The target was a bacterial winged helix-turn-helix transcriptional regulator: MLDEQEINRLAETFKVLGDPTRIKILSALATEELCVCDLAAALELSVSAVSHQLRVLKGARLVKYRREGKNIFYSLDDEHVISLFRLALEHVRHN

The starting design was a 91-residue minibinder: SLNFLSIVKEAEDVAKNPKDYAVDDQIHIFLMFFNFLDRDLGKNPDVAEPIAQVSKMVSELVDEGKEFTEKDGKEMLKYLKILKKAFKKQQ

Backbone model:
Amino acid sequence: MLDEQEINRLAETFKVLGDPTRIKILSALATEELCVCDLAAALELSVSAVSHQLRVLKGARLVKYRREGKNIFYSLDDEHVISLFRLALEHVRHN
Amino acid sequence: SLNFLSIVKEAEDVAKNPKDYAVDDQIHIFLMFFNFLDRDLGKNPDVAEPIAQVSKMVSELVDEGKEFTEKDGKEMLKYLKILKKAFKKQQ
Repeated sequence: MLDEQEINRLAETFKVLGDPTRIKILSALATEELCVCDLAAALELSVSAVSHQLRVLKGARLVKYRREGKNIFYSLDDEHVISLFRLALEHVRHN
Repeated sequence: SLNFLSIVKEAEDVAKNPKDYAVDDQIHIFLMFFNFLDRDLGKNPDVAEPIAQVSKMVSELVDEGKEFTEKDGKEMLKYLKILKKAFKKQQ
């Protein structure tokens, strides 16, 4: 049986995943590490809008970043996040 | 489209009301601004000093993780005005 903290954290994780824009970001990051500029261009969003989404994803431990000089590069937080995303996608594609 | 003037607009918005932006949002916007600043004005000697000051402010934000104060915002707005003018002069 999951404890109450685990239940709440798991529910929050799925709540965060339940957004089309955040799914698009995760999809882009599933294939490669990207900077905020690349994400803003790819999604046709302002840096502010992408930054907001990345902050939400980071708070849910779905993405991580590294700084390289004057650039910040984002990737999926770990292989569990990659696997979760790909399994969910496989389920959706099953018609 | 994402370009120098569009990111200056976003940086101006943060600098005017830094309390409305989480520190991570400030970091993303000002680092992106600095990337375009370096690309588009980095070799212009007329603005070397403002660029150096912006670089210092951005590094302190990123290294310390502390939000811009209202005073920091006013100082950044001063530099943004100078840099925007210099960019338009180059066009």

The site on the target combined a helical surface, including C37, V47, S48, S51, R55 and K58, with strand residues V36, R67, I72 and Y74 and loop residues S46 and K70. The binder laid its second helix across this surface, with further contacts from its loops and its first and third helices.

All structures and binding effects here were computed from models, not measured. Each candidate made one replacement in the parent sequence, meaning the best binder up to that point.

The first candidate, D38->G, changed a helix 2 aspartate that had no steady contact with the target. It appeared to impair predicted binding. The model could not place this variant with confidence, but glycine's flexibility may have destabilized the helix.

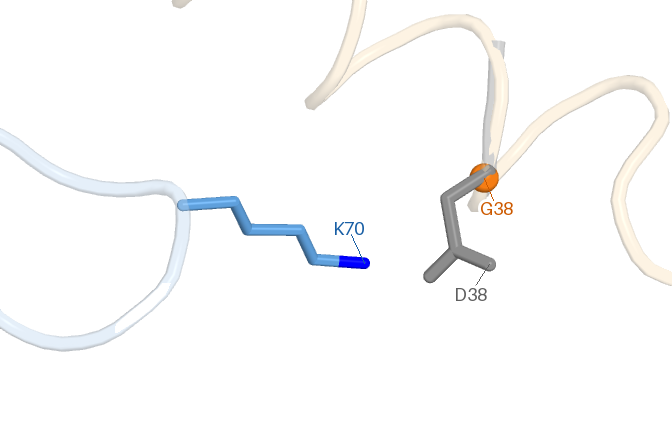
D38->G overlaid on the parent's pose near target K70, with the old side chain in gray, the new residue in orange and the target in blue. Throughout, dashed lines are the polar contacts of just the one model drawn; the text follows the consensus of the predictions, so the two can differ.

Next, L2->A shortened a loop leucine that rested against target V47. Introducing it decreased the binder's predicted affinity. No reliable pose emerged; alanine was probably too small to cover that hydrophobic spot.

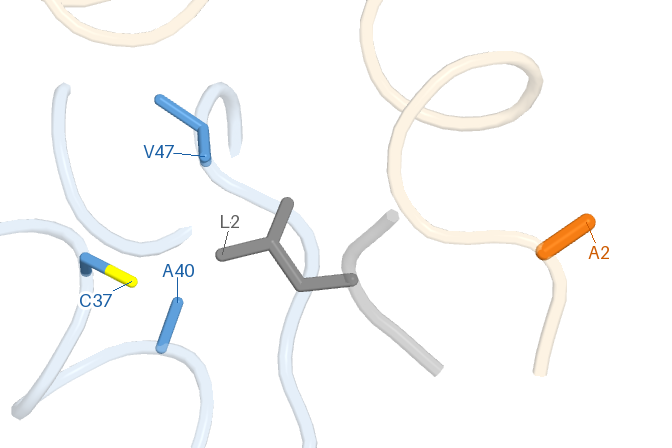
L2->A overlaid on the parent's pose, with target C37, A40 and V47.

In helix 2, H28->N replaced a histidine that touched target V36, S51 and Y74 and hydrogen-bonded to the latter two. This variant's computed binding was on par with that of the parent sequence, which was retained. Asparagine gave up Y74 but kept the V36 contact and the S51 hydrogen bond, which may have been enough.

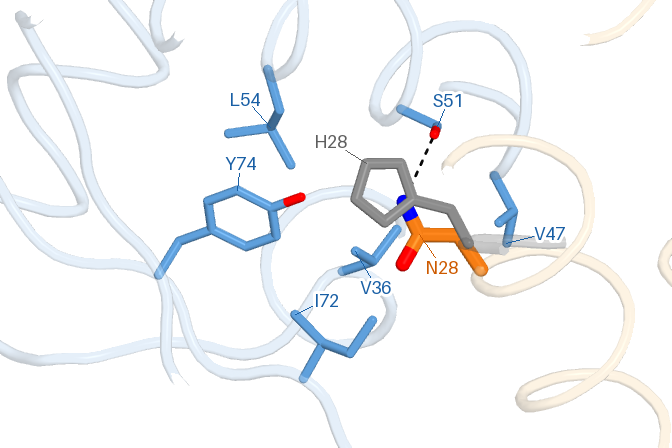
H28->N among target V36, V47, S51, L54, I72 and Y74.

D24->E lengthened a helix 2 side chain that formed a salt bridge with target K58. With it, the modelled complex seemed more tightly bound, and this candidate became the parent sequence. Glutamate kept the bridge and also lay against target R55, so its extra methylene likely added packing while preserving the charge pair.

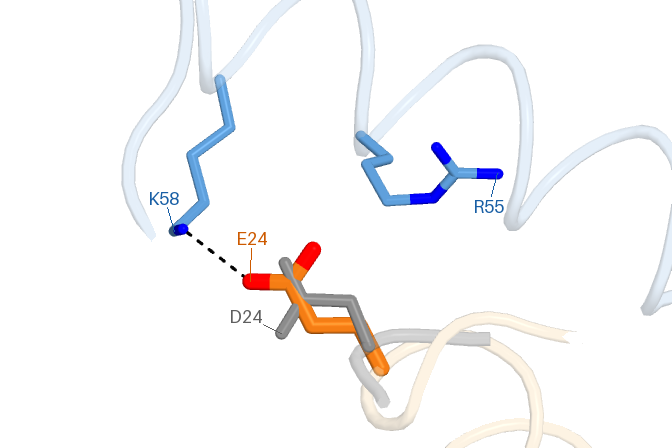
D24->E beside target R55 and K58.

Binder I27, also in helix 2, only grazed target I72. I27->W appeared to have little effect on predicted binding and was not kept. Tryptophan reached target Y65 and I72, but binder E24 lost its contact with target R55, perhaps cancelling the gain.

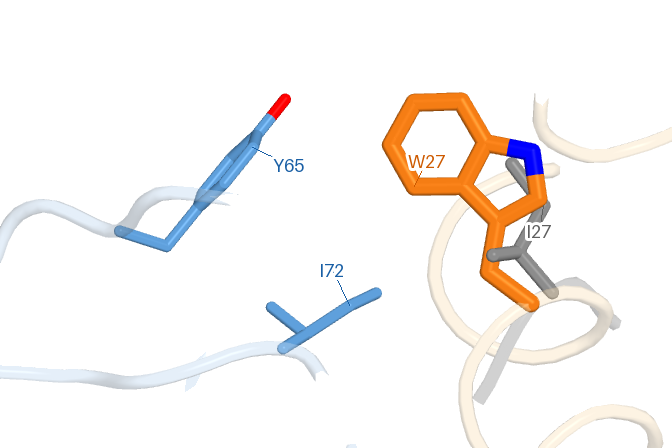
I27->W with target Y65 and I72.

D25->L replaced a helix 2 aspartate that hydrogen-bonded to target S51 and formed a salt bridge with R55. Introducing leucine sharply decreased the expected affinity. The binder's placement became uncertain, plausibly because a hydrocarbon side chain can supply neither polar interaction.

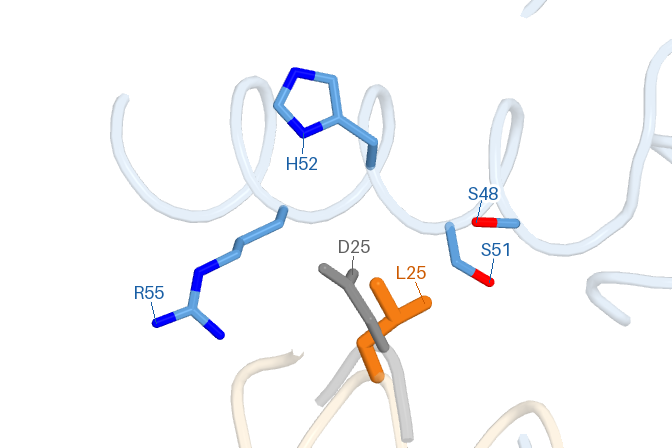
D25->L facing target S48, S51, H52 and R55.

Farther along helix 2, L31->D put a carboxylate where leucine had leaned on target K70 and I72. This variant's predicted binding was far weaker than that of the parent sequence, with no dependable pose. A nearby lysine might seem to invite an acid, but leucine was probably using the lysine's carbon chain and I72 as a nonpolar surface.

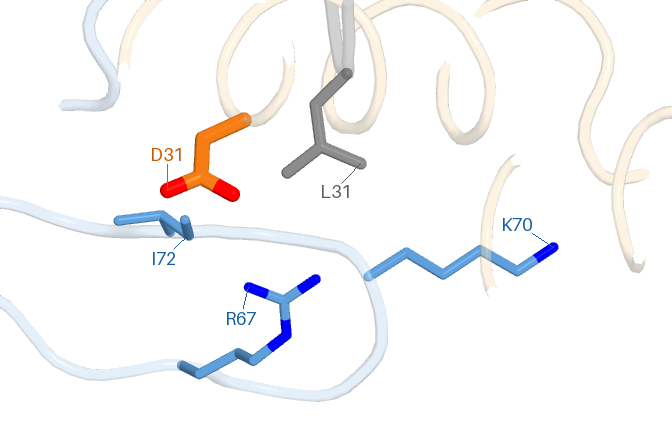
L31->D near target R67, K70 and I72.

I29->S exchanged the helix 2 isoleucine that sat against target V47 and S48 for a small polar residue. The modelled complex seemed much more loosely bound. Its geometry was unresolved, though a loss of hydrophobic cover over V47 was a likely cause.

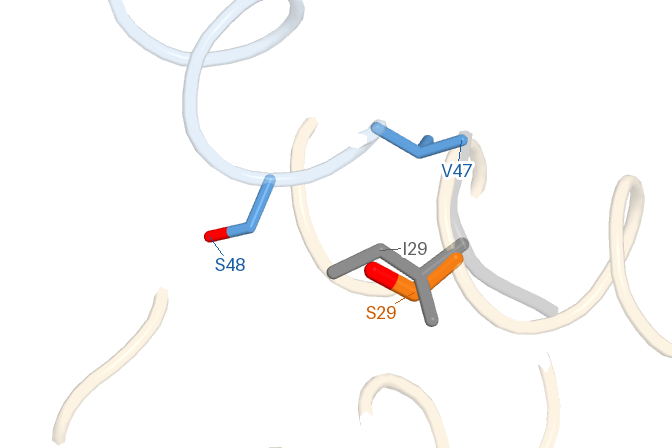
I29->S superimposed on the parent's pose, with target V47 and S48.

D38->P returned to a helix 2 aspartate that, in the current parent sequence, formed a salt bridge with target K70. It appeared to impair predicted binding severely, and no trustworthy pose was found. Proline, like glycine, removes the charge and favors helices poorly. Since glycine hurt even when there was no steady bridge to lose, helix disruption seemed the better shared explanation.

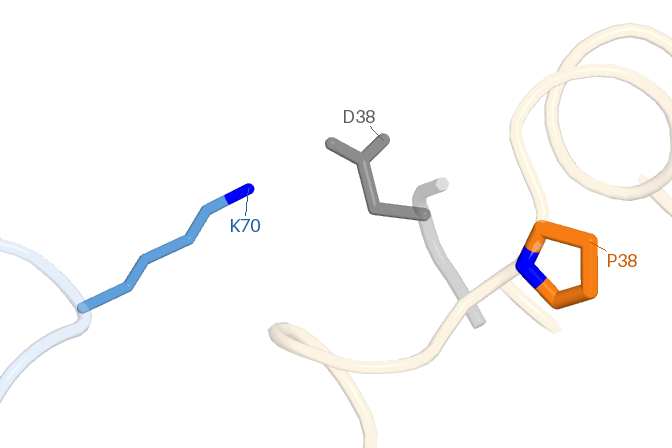
D38->P superimposed on the parent's pose near target K70.

L31->Y offered target K70 and I72 a hydroxyl-bearing ring in place of the leucine they had touched. Introducing it lowered the computed affinity. Tyrosine kept K70 and hydrogen-bonded to target N71, but lost I72. The salt bridge from binder E24 to target K58 also disappeared, as did the contact of binder V62 with target R67, suggesting that accommodating tyrosine shifted the interface.

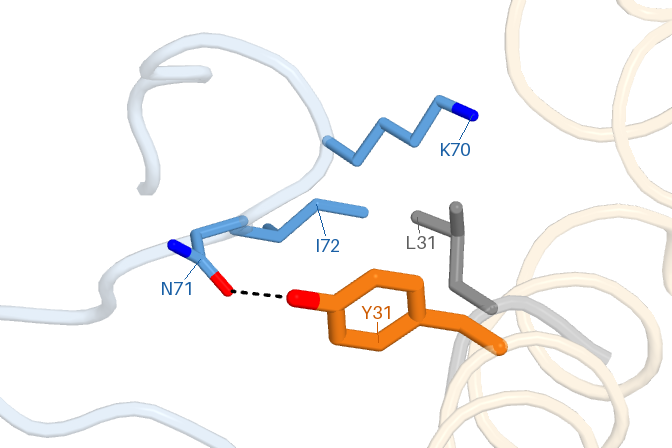
L31->Y with target K70, N71 and I72.

In helix 1, E10->D shortened a glutamate that nestled against target S46 and V47 and hydrogen-bonded to the backbone of V47 and S48. The variant's modelled binding was far weaker than that of the parent sequence, and its position was left in doubt. With the charge unchanged, reach was the probable issue, as backbone hydrogen bonds demand precise placement.

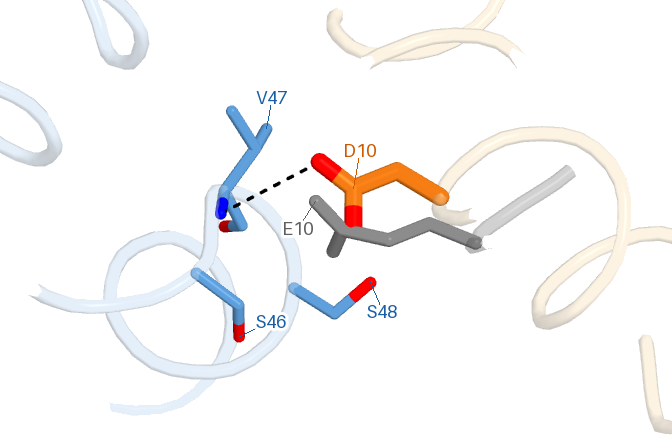
E10->D beside target S46, V47 and S48.

In helix 3, D63->E extended the aspartate that made a salt bridge with target R67. The predicted complex seemed about as tightly bound, and the parent sequence stood. Glutamate found no steady partner, so that bridge may have contributed little.

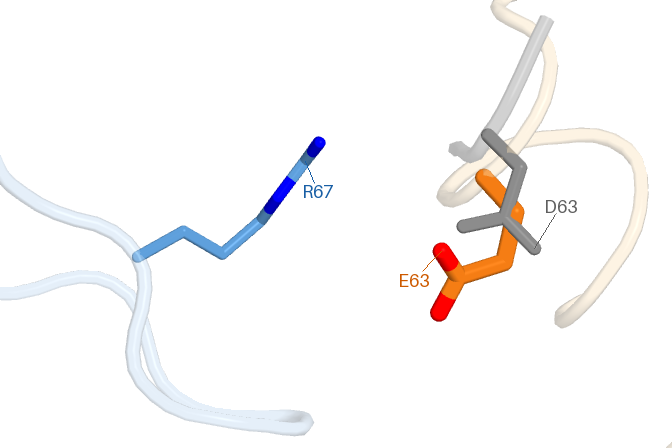
D63->E near target R67.

F34->L replaced a helix 2 phenylalanine that lay against target K70. It appeared to improve predicted binding greatly and joined E24 in the parent sequence. Leucine still touched K70, while binder D25 gained packing against target S51, binder H28 reached target I72, and binder N35 hydrogen-bonded to target N71. The smaller side chain may have let the whole helix settle more closely.

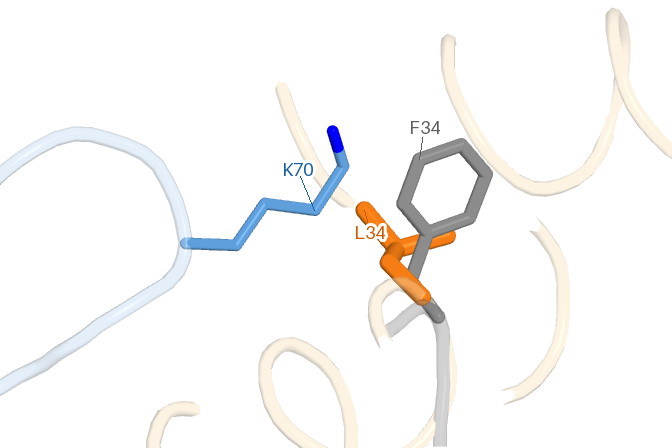
F34->L against target K70.

H28->N was then tried in this new background, where histidine touched target V36, S51, I72 and Y74 and still hydrogen-bonded to S51 and Y74. Introducing it left the predicted affinity essentially unchanged, and histidine stayed. Asparagine contacted only S51, and binder I29 slipped off target V47, but the S51 hydrogen bond survived, again hinting at its importance.

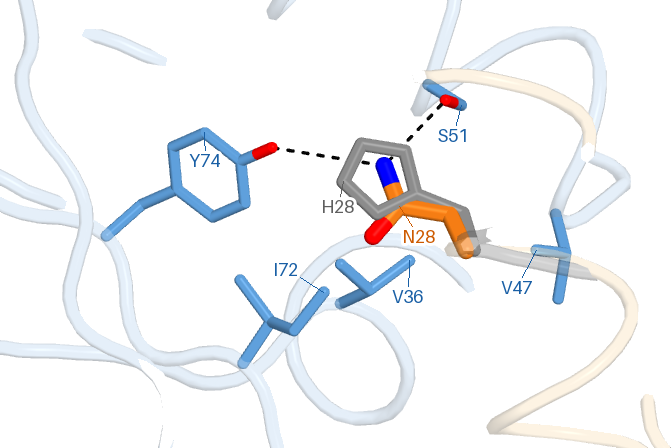
H28->N with target V36, V47, S51, I72 and Y74.

H28->Q placed a longer amide among the same histidine's partners. This variant's computed binding was weaker than that of the parent sequence. Glutamine still touched target S51 but hydrogen-bonded only to Y74. Together with both asparagine results, this suggested that the bond to S51 mattered more than the bond to Y74.

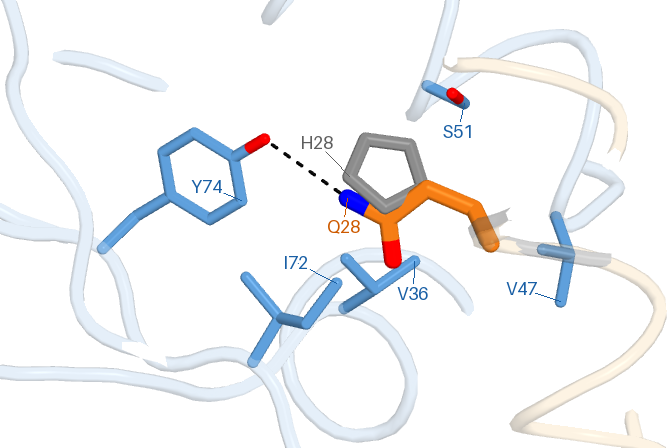
H28->Q among target V36, V47, S51, I72 and Y74.

M32->V swapped a flexible helix 2 methionine, in contact with target V36, C37 and V47, for a short branched residue. The modelled complex seemed more tightly bound, and the replacement was carried forward. Valine kept all those partners, while binder D25 gained packing against target R55 and binder L2 left target V47. A compact side chain may have filled the patch with less flexibility to lose on binding.

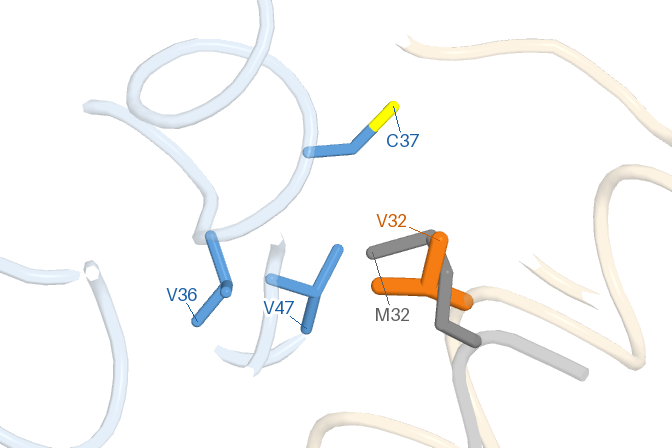
M32->V against target V36, C37 and V47.

D25->E lengthened the aspartate that now pressed against target S51 and R55, with a hydrogen bond to the former and a salt bridge to the latter. Introducing it decreased the expected affinity. Glutamate kept the bridge and touched target S51 and H52, but its hydrogen bond moved to H52. Binder L2 regained target V47, while binder V32 lost target C37. As with leucine at this position, losing the S51 bond was a plausible cost.

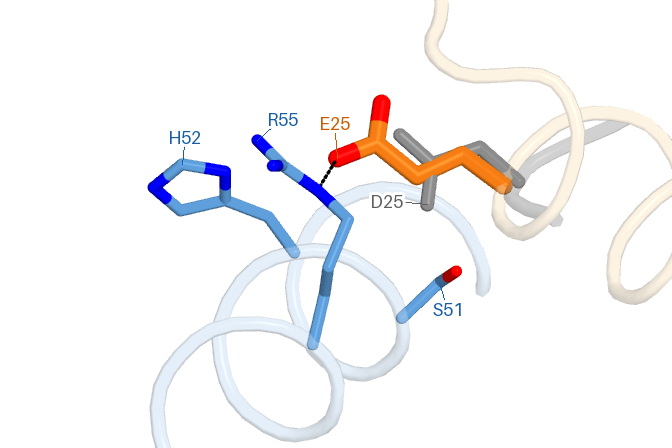
D25->E facing target S51, H52 and R55.

L31->F put a plain aromatic ring where leucine met target K70 and I72. The predicted affinity stayed about the same, and leucine was retained. Phenylalanine held both contacts and added target R67. Set beside aspartate and tyrosine, it suggested that this position tolerated bulk better than polarity.

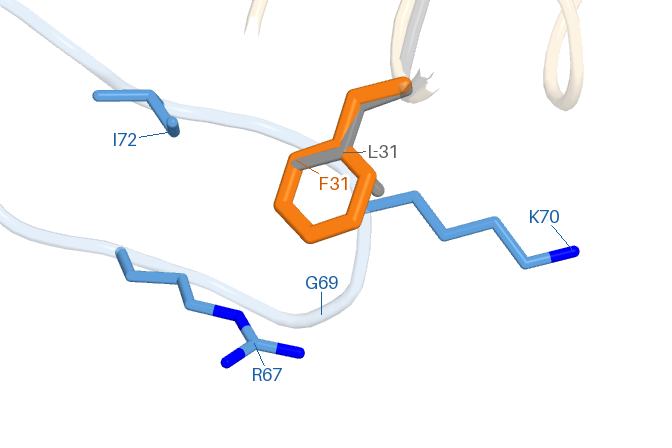
L31->F with target R67, G69, K70 and I72.

The best design overall combined D24->E, M32->V and F34->L. Its interface was modelled with confidence, and its predicted binding ranked far above that of the starting design.

Its sequence was: SLNFLSIVKEAEDVAKNPKDYAVEDQIHIFLVFLNFLDRDLGKNPDVAEPIAQVSKMVSELVDEGKEFTEKDGKEMLKYLKILKKAFKKQQ

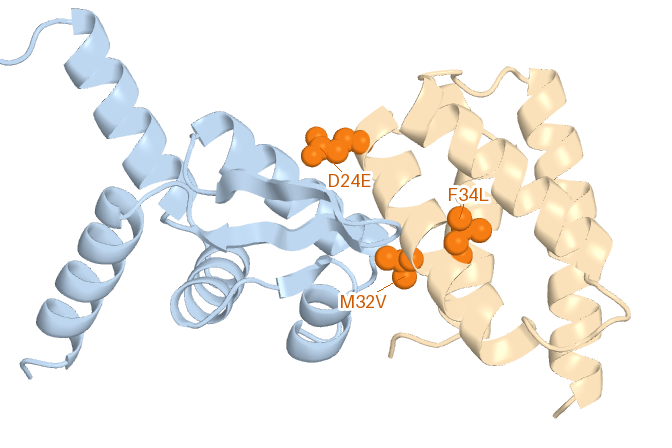
The final complex, with the target in pale blue, the binder in pale orange and the side chains that differ from the start as orange spheres.

For this target, the predictions favored an interface carried by binder helix 2, with modestly sized hydrophobic side chains in its middle. Binder I29 and V32 covered the patch around target V47, V36 and C37, binder L31 lay against target K70 and I72, and binder L34 also met K70. Valine outranked methionine at position 32, and leucine far outranked phenylalanine at 34, whereas position 31 accepted either leucine or phenylalanine.

Around that core, the models preferred polar side chains of particular lengths: glutamate at binder position 10 to reach the backbone of target V47 and S48, glutamate at 24 for target K58 and R55, and the shorter aspartate at 25 for target S51 and R55. At binder position 28, either histidine or asparagine supplied a hydrogen bond to target S51.

The predictions argued against polar replacements at binder positions 29 and 31, trimming L2 or E10, leucine or glutamate at 25, glutamine at 28, and helix breakers at 38. Extra contacts from larger rings at 27 and 31 brought no computed benefit, so fit appeared to count for more than size.